A binder that settles on a mixed protein surface has to solve two chemical problems at once: covering nonpolar side chains, and giving a partner to the polar groups it shields from water. The site considered here, on the DUF7710 domain-containing protein of Desulfovibrio cuneatus, combines aromatic rings, histidines and exposed loop backbone, and it faces a 75-residue minibinder. All structures are computed, and the effect of each sequence change is inferred from the modelled interface rather than measured.

Target sequence: MIHSNEIIFVWVFTAPGGQFPGGVFHSKTAAEVWIKKYNLTGTLTKYPVNIGAFDFAVEKGWYKPKEGKYSSDFIAKFSCASMEHYHFEDGDYS

Starting binder: NNLTDEELRAVAEAIADEVKADVRKRYGGHLDELGLDQVAFFFEKKLFSKYGIHVSAFDPVVQRVAQKALDELQN

The predicted pose of the binder on its target:
């Protein structure tokens, strides 16, 4: 039963070329307020809590592992377009 | 943006080498593990950052150009 476990999400903001997120927010609205406050440029991405992005993408069918490969470096660096995300330029959706 | 499919394809093809270089930088050594979604996402981000073009990685033109880039990265 896929509805028996609620997944909690957070919103993670990353600037272009940034190695680390600039903020993590409980709600999209909280993130939007902060992004507008400082006229930020970057990407706001929805992440599941306690589930790695690679694992989430596999579970959702967004990524299909090749022949059971489990490259740790690939998993650690994983991102994909299917994770809900929005681009901002100077504090506004773009 | 009001780009036609052919205009979008031309721009996406023009940045393909840069996208492949970015992909190699992030995922070098693991290129055989890449999926289309991941490469197309690099195109989405580059089109936005370089040209201000608002197009989804799932746009059919982006998908086709990204598939070609993926094939080249894996061959």
């Amino acid at each position: 039963m896929i509805h028996s476990n609620e997944i909690i999400f957070v919103w993670v903001f990353t600037a272009p070329g940034g190695q680390f997120p600039g903020g993590v927010f409980h709600s999209k609205t909280a993130a939007e307020v902060w992004i507008k406050k400082y006229n930020l440029t970057g990407t706001l991405t929805k992440y599941p809590v306690n589930i790695g992005a690679f694992d989430f993408a596999v579970e959702k069918g967004w990524y299909k592992p090749k022949e059971g490969k489990y490259s740790s470096d690939f998993i650690a660096k994983f991102s994909c377009a299917s994770m809900e995300h929005y681009h901002f330029e100077d504090g506004d959706y773009s | 943006n009001n780009l036609t499919d052919e205009e979008l394809r031309a721009v996406a093809e023009a940045i393909a080498d840069e996208v492949k270089a970015d992909v190699r930088k992030r995922y070098g050594g693991h290129l055989d593990e890449l999926g289309l979604d991941q490469v197309a996402f690099f195109f989405e981000k580059k089109l936005f950052s370089k040209y201000g073009i608002h197009v989804s990685a799932f746009d059919p033109v982006v998908q086709r150009v990204a598939q070609k880039a993926l094939d080249e990265l894996q061959n």

Each mutant is made from, and compared with, the best design so far, called the template. Edited residues always belong to the binder, and the partners they touch belong to the target.

The first mutant, L34F, enlarges a loop leucine that only grazes the target's Phe74. It is predicted to fall far short of the template, and no reliable pose emerges. Such light contact does not explain the loss, though the loop may lack room for a ring.

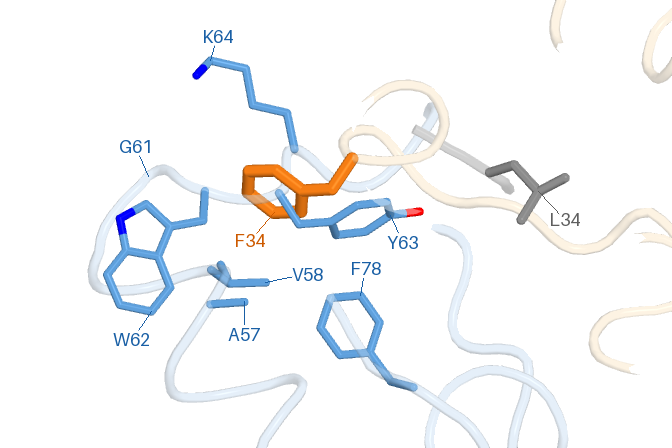
L34F laid onto the template's pose near the target's Trp62, Tyr63 and Phe78, with the old side chain gray, the new one orange and target residues blue. Only one of the repeated predictions is pictured each time, with dashes for its possible hydrogen bonds; the discussion ignores those that don't recur across predictions.

G35Q+F41Q alters a loop glycine that brushes Tyr63 and a second-helix phenylalanine lying on Cys80, Ala81 and His85. Predicted affinity rises sharply, and this mutant becomes the template. Gln35 rests against Tyr63 and Lys64 and hydrogen-bonds to the Lys64 backbone, while Gln41 bonds to Ser79 and the Cys80 backbone. Both amides plausibly satisfy exposed polar groups, but their shares of the gain cannot be separated.

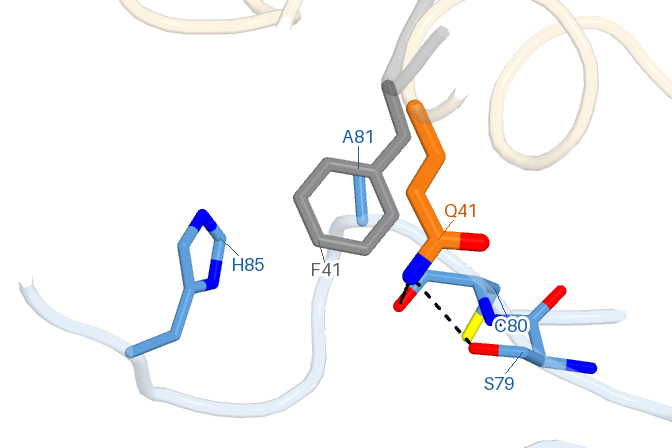
F41Q with the target's Ser79, Cys80, Ala81 and His85.

H30Y+F58H changes two loop residues: His30, which bonds to Ser71 and Asp73 and touches Phe74, and Phe58, which covers Ala81 and Ser82. The pair leaves the modelled hold tighter, and both edits are kept. Tyr30 spreads over Ser71, Asp73 and Phe74 while still bonding to Asp73, and His58 adds a hydrogen bond to Ser82. Either ring may help by combining packing with a polar bond.

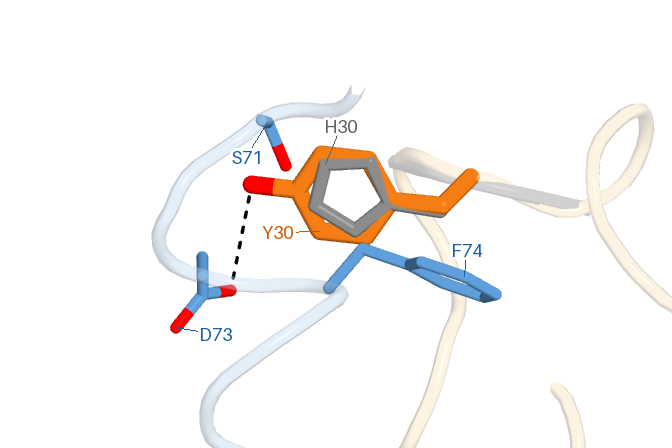
H30Y with the target's Ser71, Asp73 and Phe74.

D37T+Q41M replaces Gln41, with its bonds to Ser79 and Cys80, and Asp37, which nestles against Cys80 through Ser82 and bonds to the Ala81 and Ser82 backbone and the Ser82 hydroxyl. The mutant is expected to underperform badly, and its placement is uncertain. Threonine lacks the carboxylate and methionine the amide, so the polar grip on this target loop probably suffers.

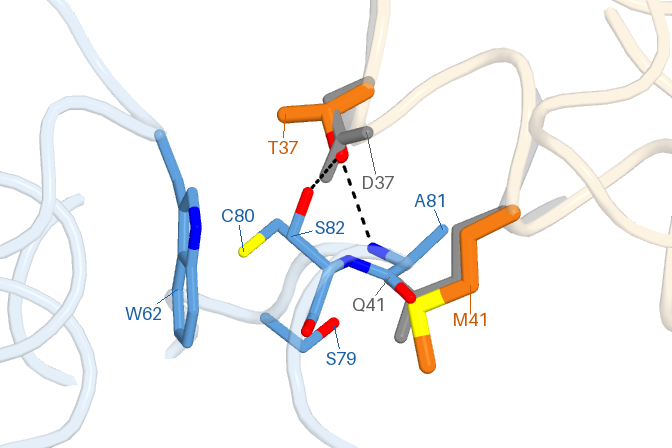
D37T+Q41M with the target's Trp62 and Ser79 through Ser82.

D37M+Q38I changes Asp37 along with Gln38, which lies against Tyr63, Phe78 and Cys80. Computed affinity falls steeply, with no dependable pose. Two nonpolar side chains may leave the loop's backbone without partners, although neither edit can be blamed individually.

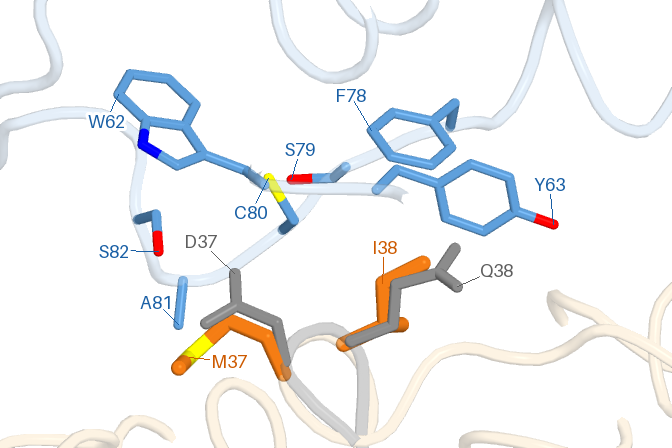
D37M+Q38I laid onto the template's pose, with the target's Tyr63, Phe78 and Ser79 through Ser82.

Y30F+D37E removes the hydroxyl from Tyr30, the partner of Asp73, and lengthens Asp37 at Ala81 and Ser82. The predicted hold is much looser. Phe30 packs as before but loses the bond to Asp73. Glu37 still bonds to Ala81 and Ser82, yet gives up the close packing and the backbone-to-backbone bond with Ala81. Either loss could matter, and preserving charge evidently does not preserve the fit.

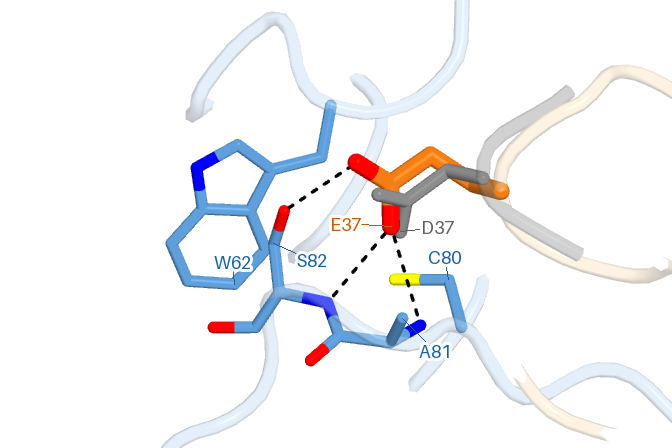
D37E with the target's Trp62, Cys80, Ala81 and Ser82.

E33G deletes a loop side chain that rests on Tyr70 and Phe74, at a position whose backbone bonds to Tyr63. The mutant is predicted to perform far below the template and has no trustworthy pose. Glycine would uncover both rings and may make the loop too flexible.

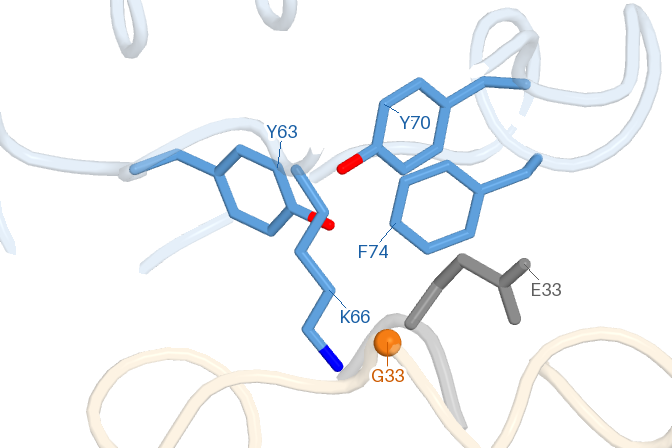
E33G laid onto the template's pose, with the target's Tyr63, Lys66, Tyr70 and Phe74.

E33Y instead offers Tyr70 and Phe74 an aromatic neighbour in place of the glutamate. Predicted affinity drops heavily, again without a settled pose. A broad, rigid ring may not fit where a slender chain does.

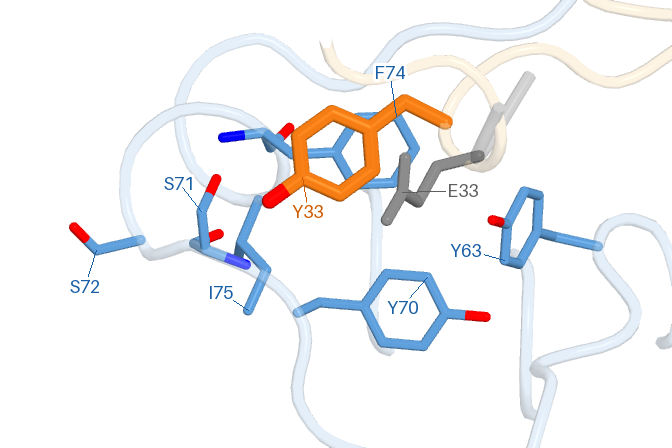
E33Y laid onto the template's pose, with the target's Tyr63, Tyr70, Phe74 and Ile75.

R26E+A57Y reverses the charge of Arg26, which bonds from the first helix to the Lys77 backbone, and enlarges Ala57, which just reaches Ala81. The edits leave the modelled hold far weaker and the pose unresolved. Glutamate cannot donate a hydrogen bond to a backbone carbonyl, and tyrosine may crowd its surroundings; either could be responsible.

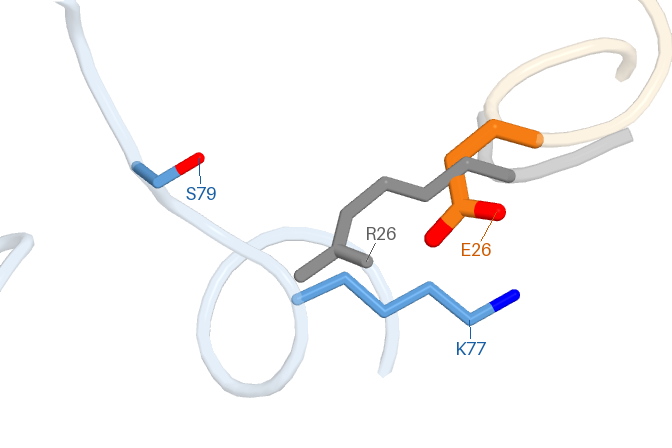
R26E with the target's Lys77 and Ser79.

E33M+F48Y replaces Glu33, on Tyr70 and Phe74, and Phe48, which lies on Gly42 and His87. The mutant is predicted to perform about like the template, which stays in place. Met33 reproduces the glutamate's contacts, suggesting that shape matters more than charge here. Tyr48 trades its packing for a bond to the Phe88 backbone, while the binder's His54 loses its bond to Glu89.

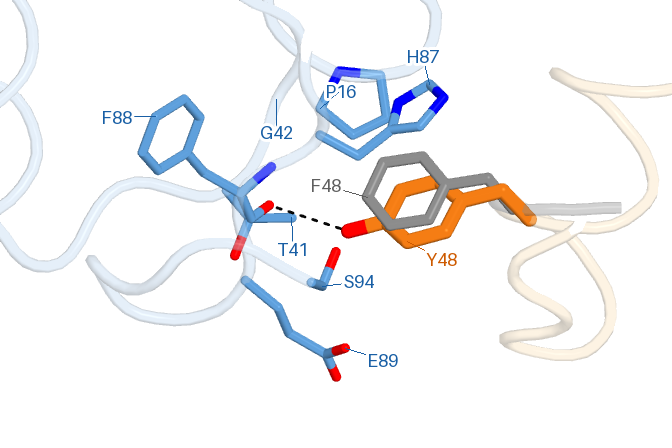
F48Y with the target's Gly42, His87, Phe88 and Glu89.

Q41Y+H54Y puts tyrosines in place of Gln41, bonded to Ser79 and Cys80, and His54, bonded to Glu89 and Ser94. Computed affinity falls. Tyr41 lies on Cys80, Ala81 and His85, as the original phenylalanine did, and Tyr54 leans on His87. Both have lost their hydrogen bonds, for which packing apparently does not compensate.

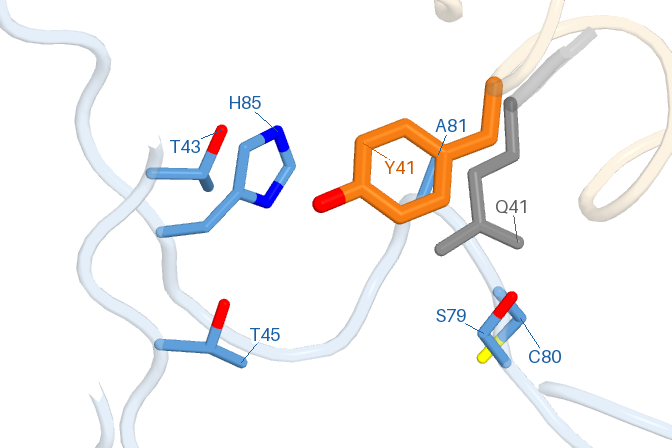
Q41Y with the target's Ser79, Cys80, Ala81 and His85.

L34H places a polar ring where Leu34 skims Phe74. It leaves the predicted hold much looser, with no credible pose. Since phenylalanine fares similarly, leucine's shape may support the binder's own loop, although the contacts cannot establish this.

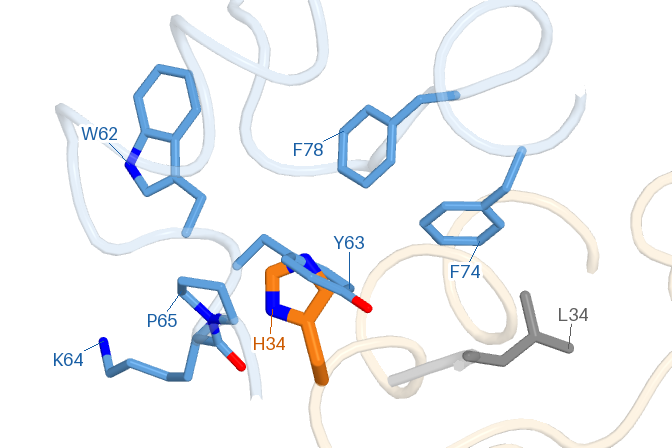
L34H laid onto the template's pose, with the target's Trp62, Tyr63, Phe74 and Phe78.

Q41Y+H58K exchanges Gln41, at Ser79 and Cys80, and His58, which touches and bonds to Ser82. The mutant is expected to underperform the template. Lys58 maintains the Ser82 contacts, whereas Tyr41 again forfeits the glutamine's hydrogen bonds, and the binder's His54 releases Glu89. Suspicion falls on Tyr41, though it is never tested alone.

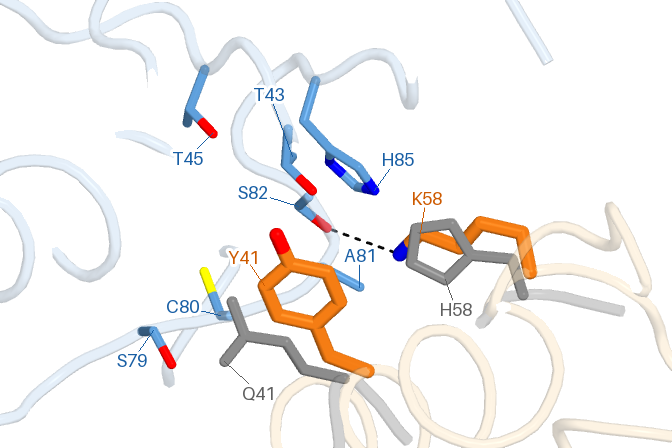
Q41Y+H58K with the target's Ser79 through Ser82 and His85.

F48Y by itself adds a hydroxyl to the ring on Gly42 and His87. Predicted affinity holds roughly steady, and the template is unchanged. Tyr48 stays on His87 and bonds to the Phe88 backbone, but the bond from the binder's His54 to Glu89 disappears, so gain and loss may cancel. This also implies that E33M is close to neutral.

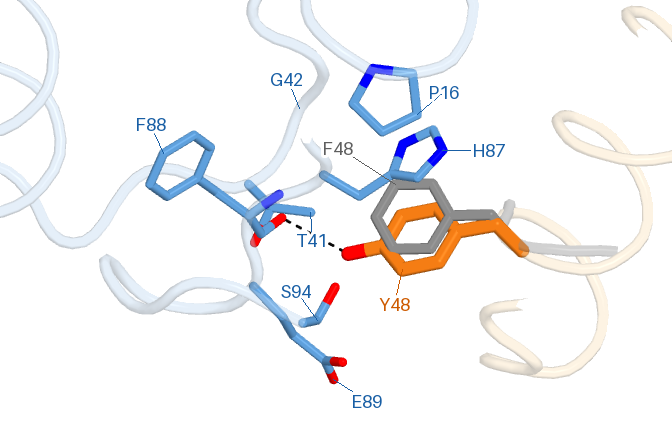
F48Y with the target's Gly42, His87, Phe88 and Glu89.

D37N+Q41P changes both residues that bond along Ser79 through Ser82. The computed hold becomes far looser, and the binder cannot be placed with confidence. Asparagine keeps aspartate's size but not its charge, while proline removes the amide side chain and probably distorts the helix, so the result says little about charge alone.

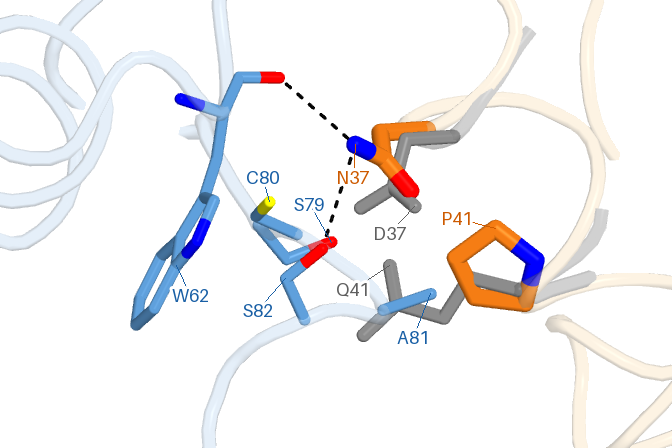
D37N+Q41P with the target's Trp62 and Ser79 through Ser82.

E33Y+L34F sets adjacent rings in place of Glu33, on Tyr70 and Phe74, and Leu34, at the fringe of Phe74. The mutant is predicted to trail the template widely and finds no reliable pose. Each edit is damaging alone, and neither appears to relieve the crowding suspected of the other.

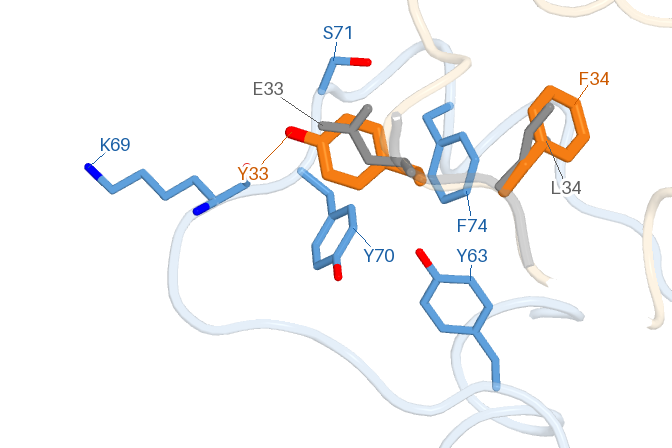
E33Y+L34F laid onto the template's pose, with the target's Tyr63, Tyr70 and Phe74.

R26W substitutes an indole for the arginine that bonds to the Lys77 backbone. Predicted affinity rises, and the mutant becomes the template. Trp26 retains that bond, adds another through its own backbone and packs against Lys77. Farther away, the binder's Phe48 reaches Thr41 and its His54 engages His87. Tryptophan probably suits the spot because it can donate a hydrogen bond while covering the lysine's hydrocarbon chain.

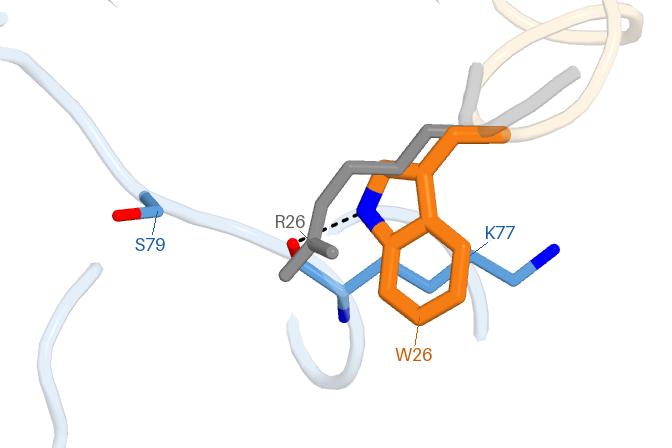
R26W with the target's Lys77 and Ser79.

D37S+H54Q shortens Asp37, at Ala81 and Ser82, and replaces His54, now bonded to His87, Glu89 and Ser94. The pair leaves the modelled hold much weaker and the pose in doubt. Both replacements are polar, but they may lack the geometry to rebuild these networks.

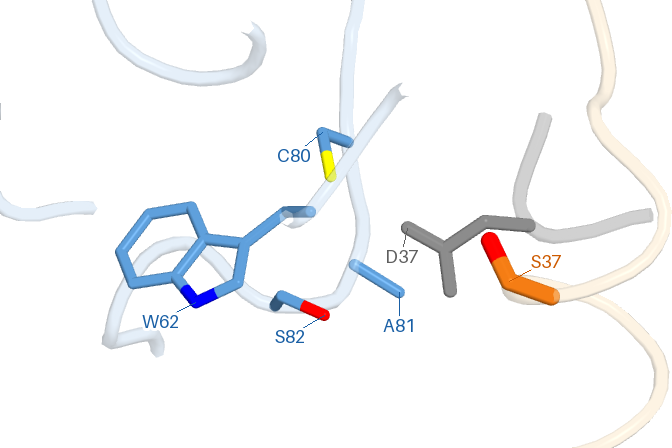
D37S with the target's Trp62, Cys80, Ala81 and Ser82.

The best design overall carries R26W+H30Y+G35Q+F41Q+F58H. It is predicted to bind far better than the starting binder, with a confidently modelled interface.

Final binder: NNLTDEELRAVAEAIADEVKADVRKWYGGYLDELQLDQVAQFFEKKLFSKYGIHVSAHDPVVQRVAQKALDELQN

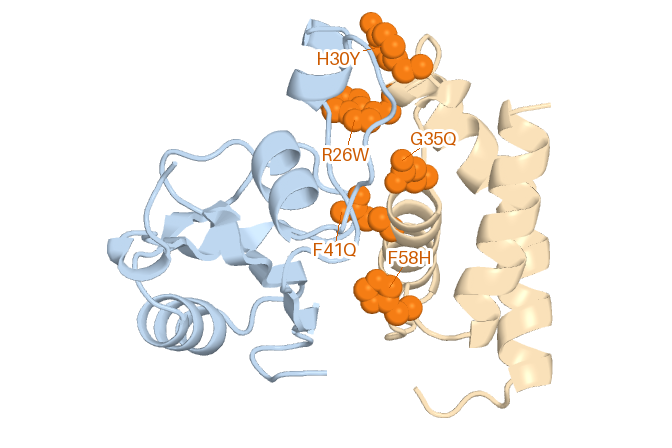
The final complex, with the target pale blue, the binder pale orange and side chains that differ from the start shown as orange spheres.

Against this target, the predictions favor side chains that both pack and hydrogen-bond, often to exposed backbone. The target's Ser79 through Ser82 loop is best met by the binder's Asp37 and Gln41, with His58 alongside. Every mutant lacking Asp37 is predicted to be far worse, although each carries a second edit. The target's Asp73, Phe74 and Lys77 suit the binder's polar aromatics Trp26, Tyr27 and Tyr30, while its Tyr63 and Lys64 accommodate Gln35, with Gln38 bridging Tyr63 and Phe78. Around the target's His85, His87 and Glu89, the favored design keeps Glu44, His54 and a ring at position 48, where phenylalanine and tyrosine serve about equally. Binder position 33 calls for a long, unbranched chain, glutamate or methionine, and position 34 is best left as leucine. The predictions argue against glycine at 33, rings at 33 or 34, and giving up the hydrogen bonds at 37 and 41 for hydrophobic bulk.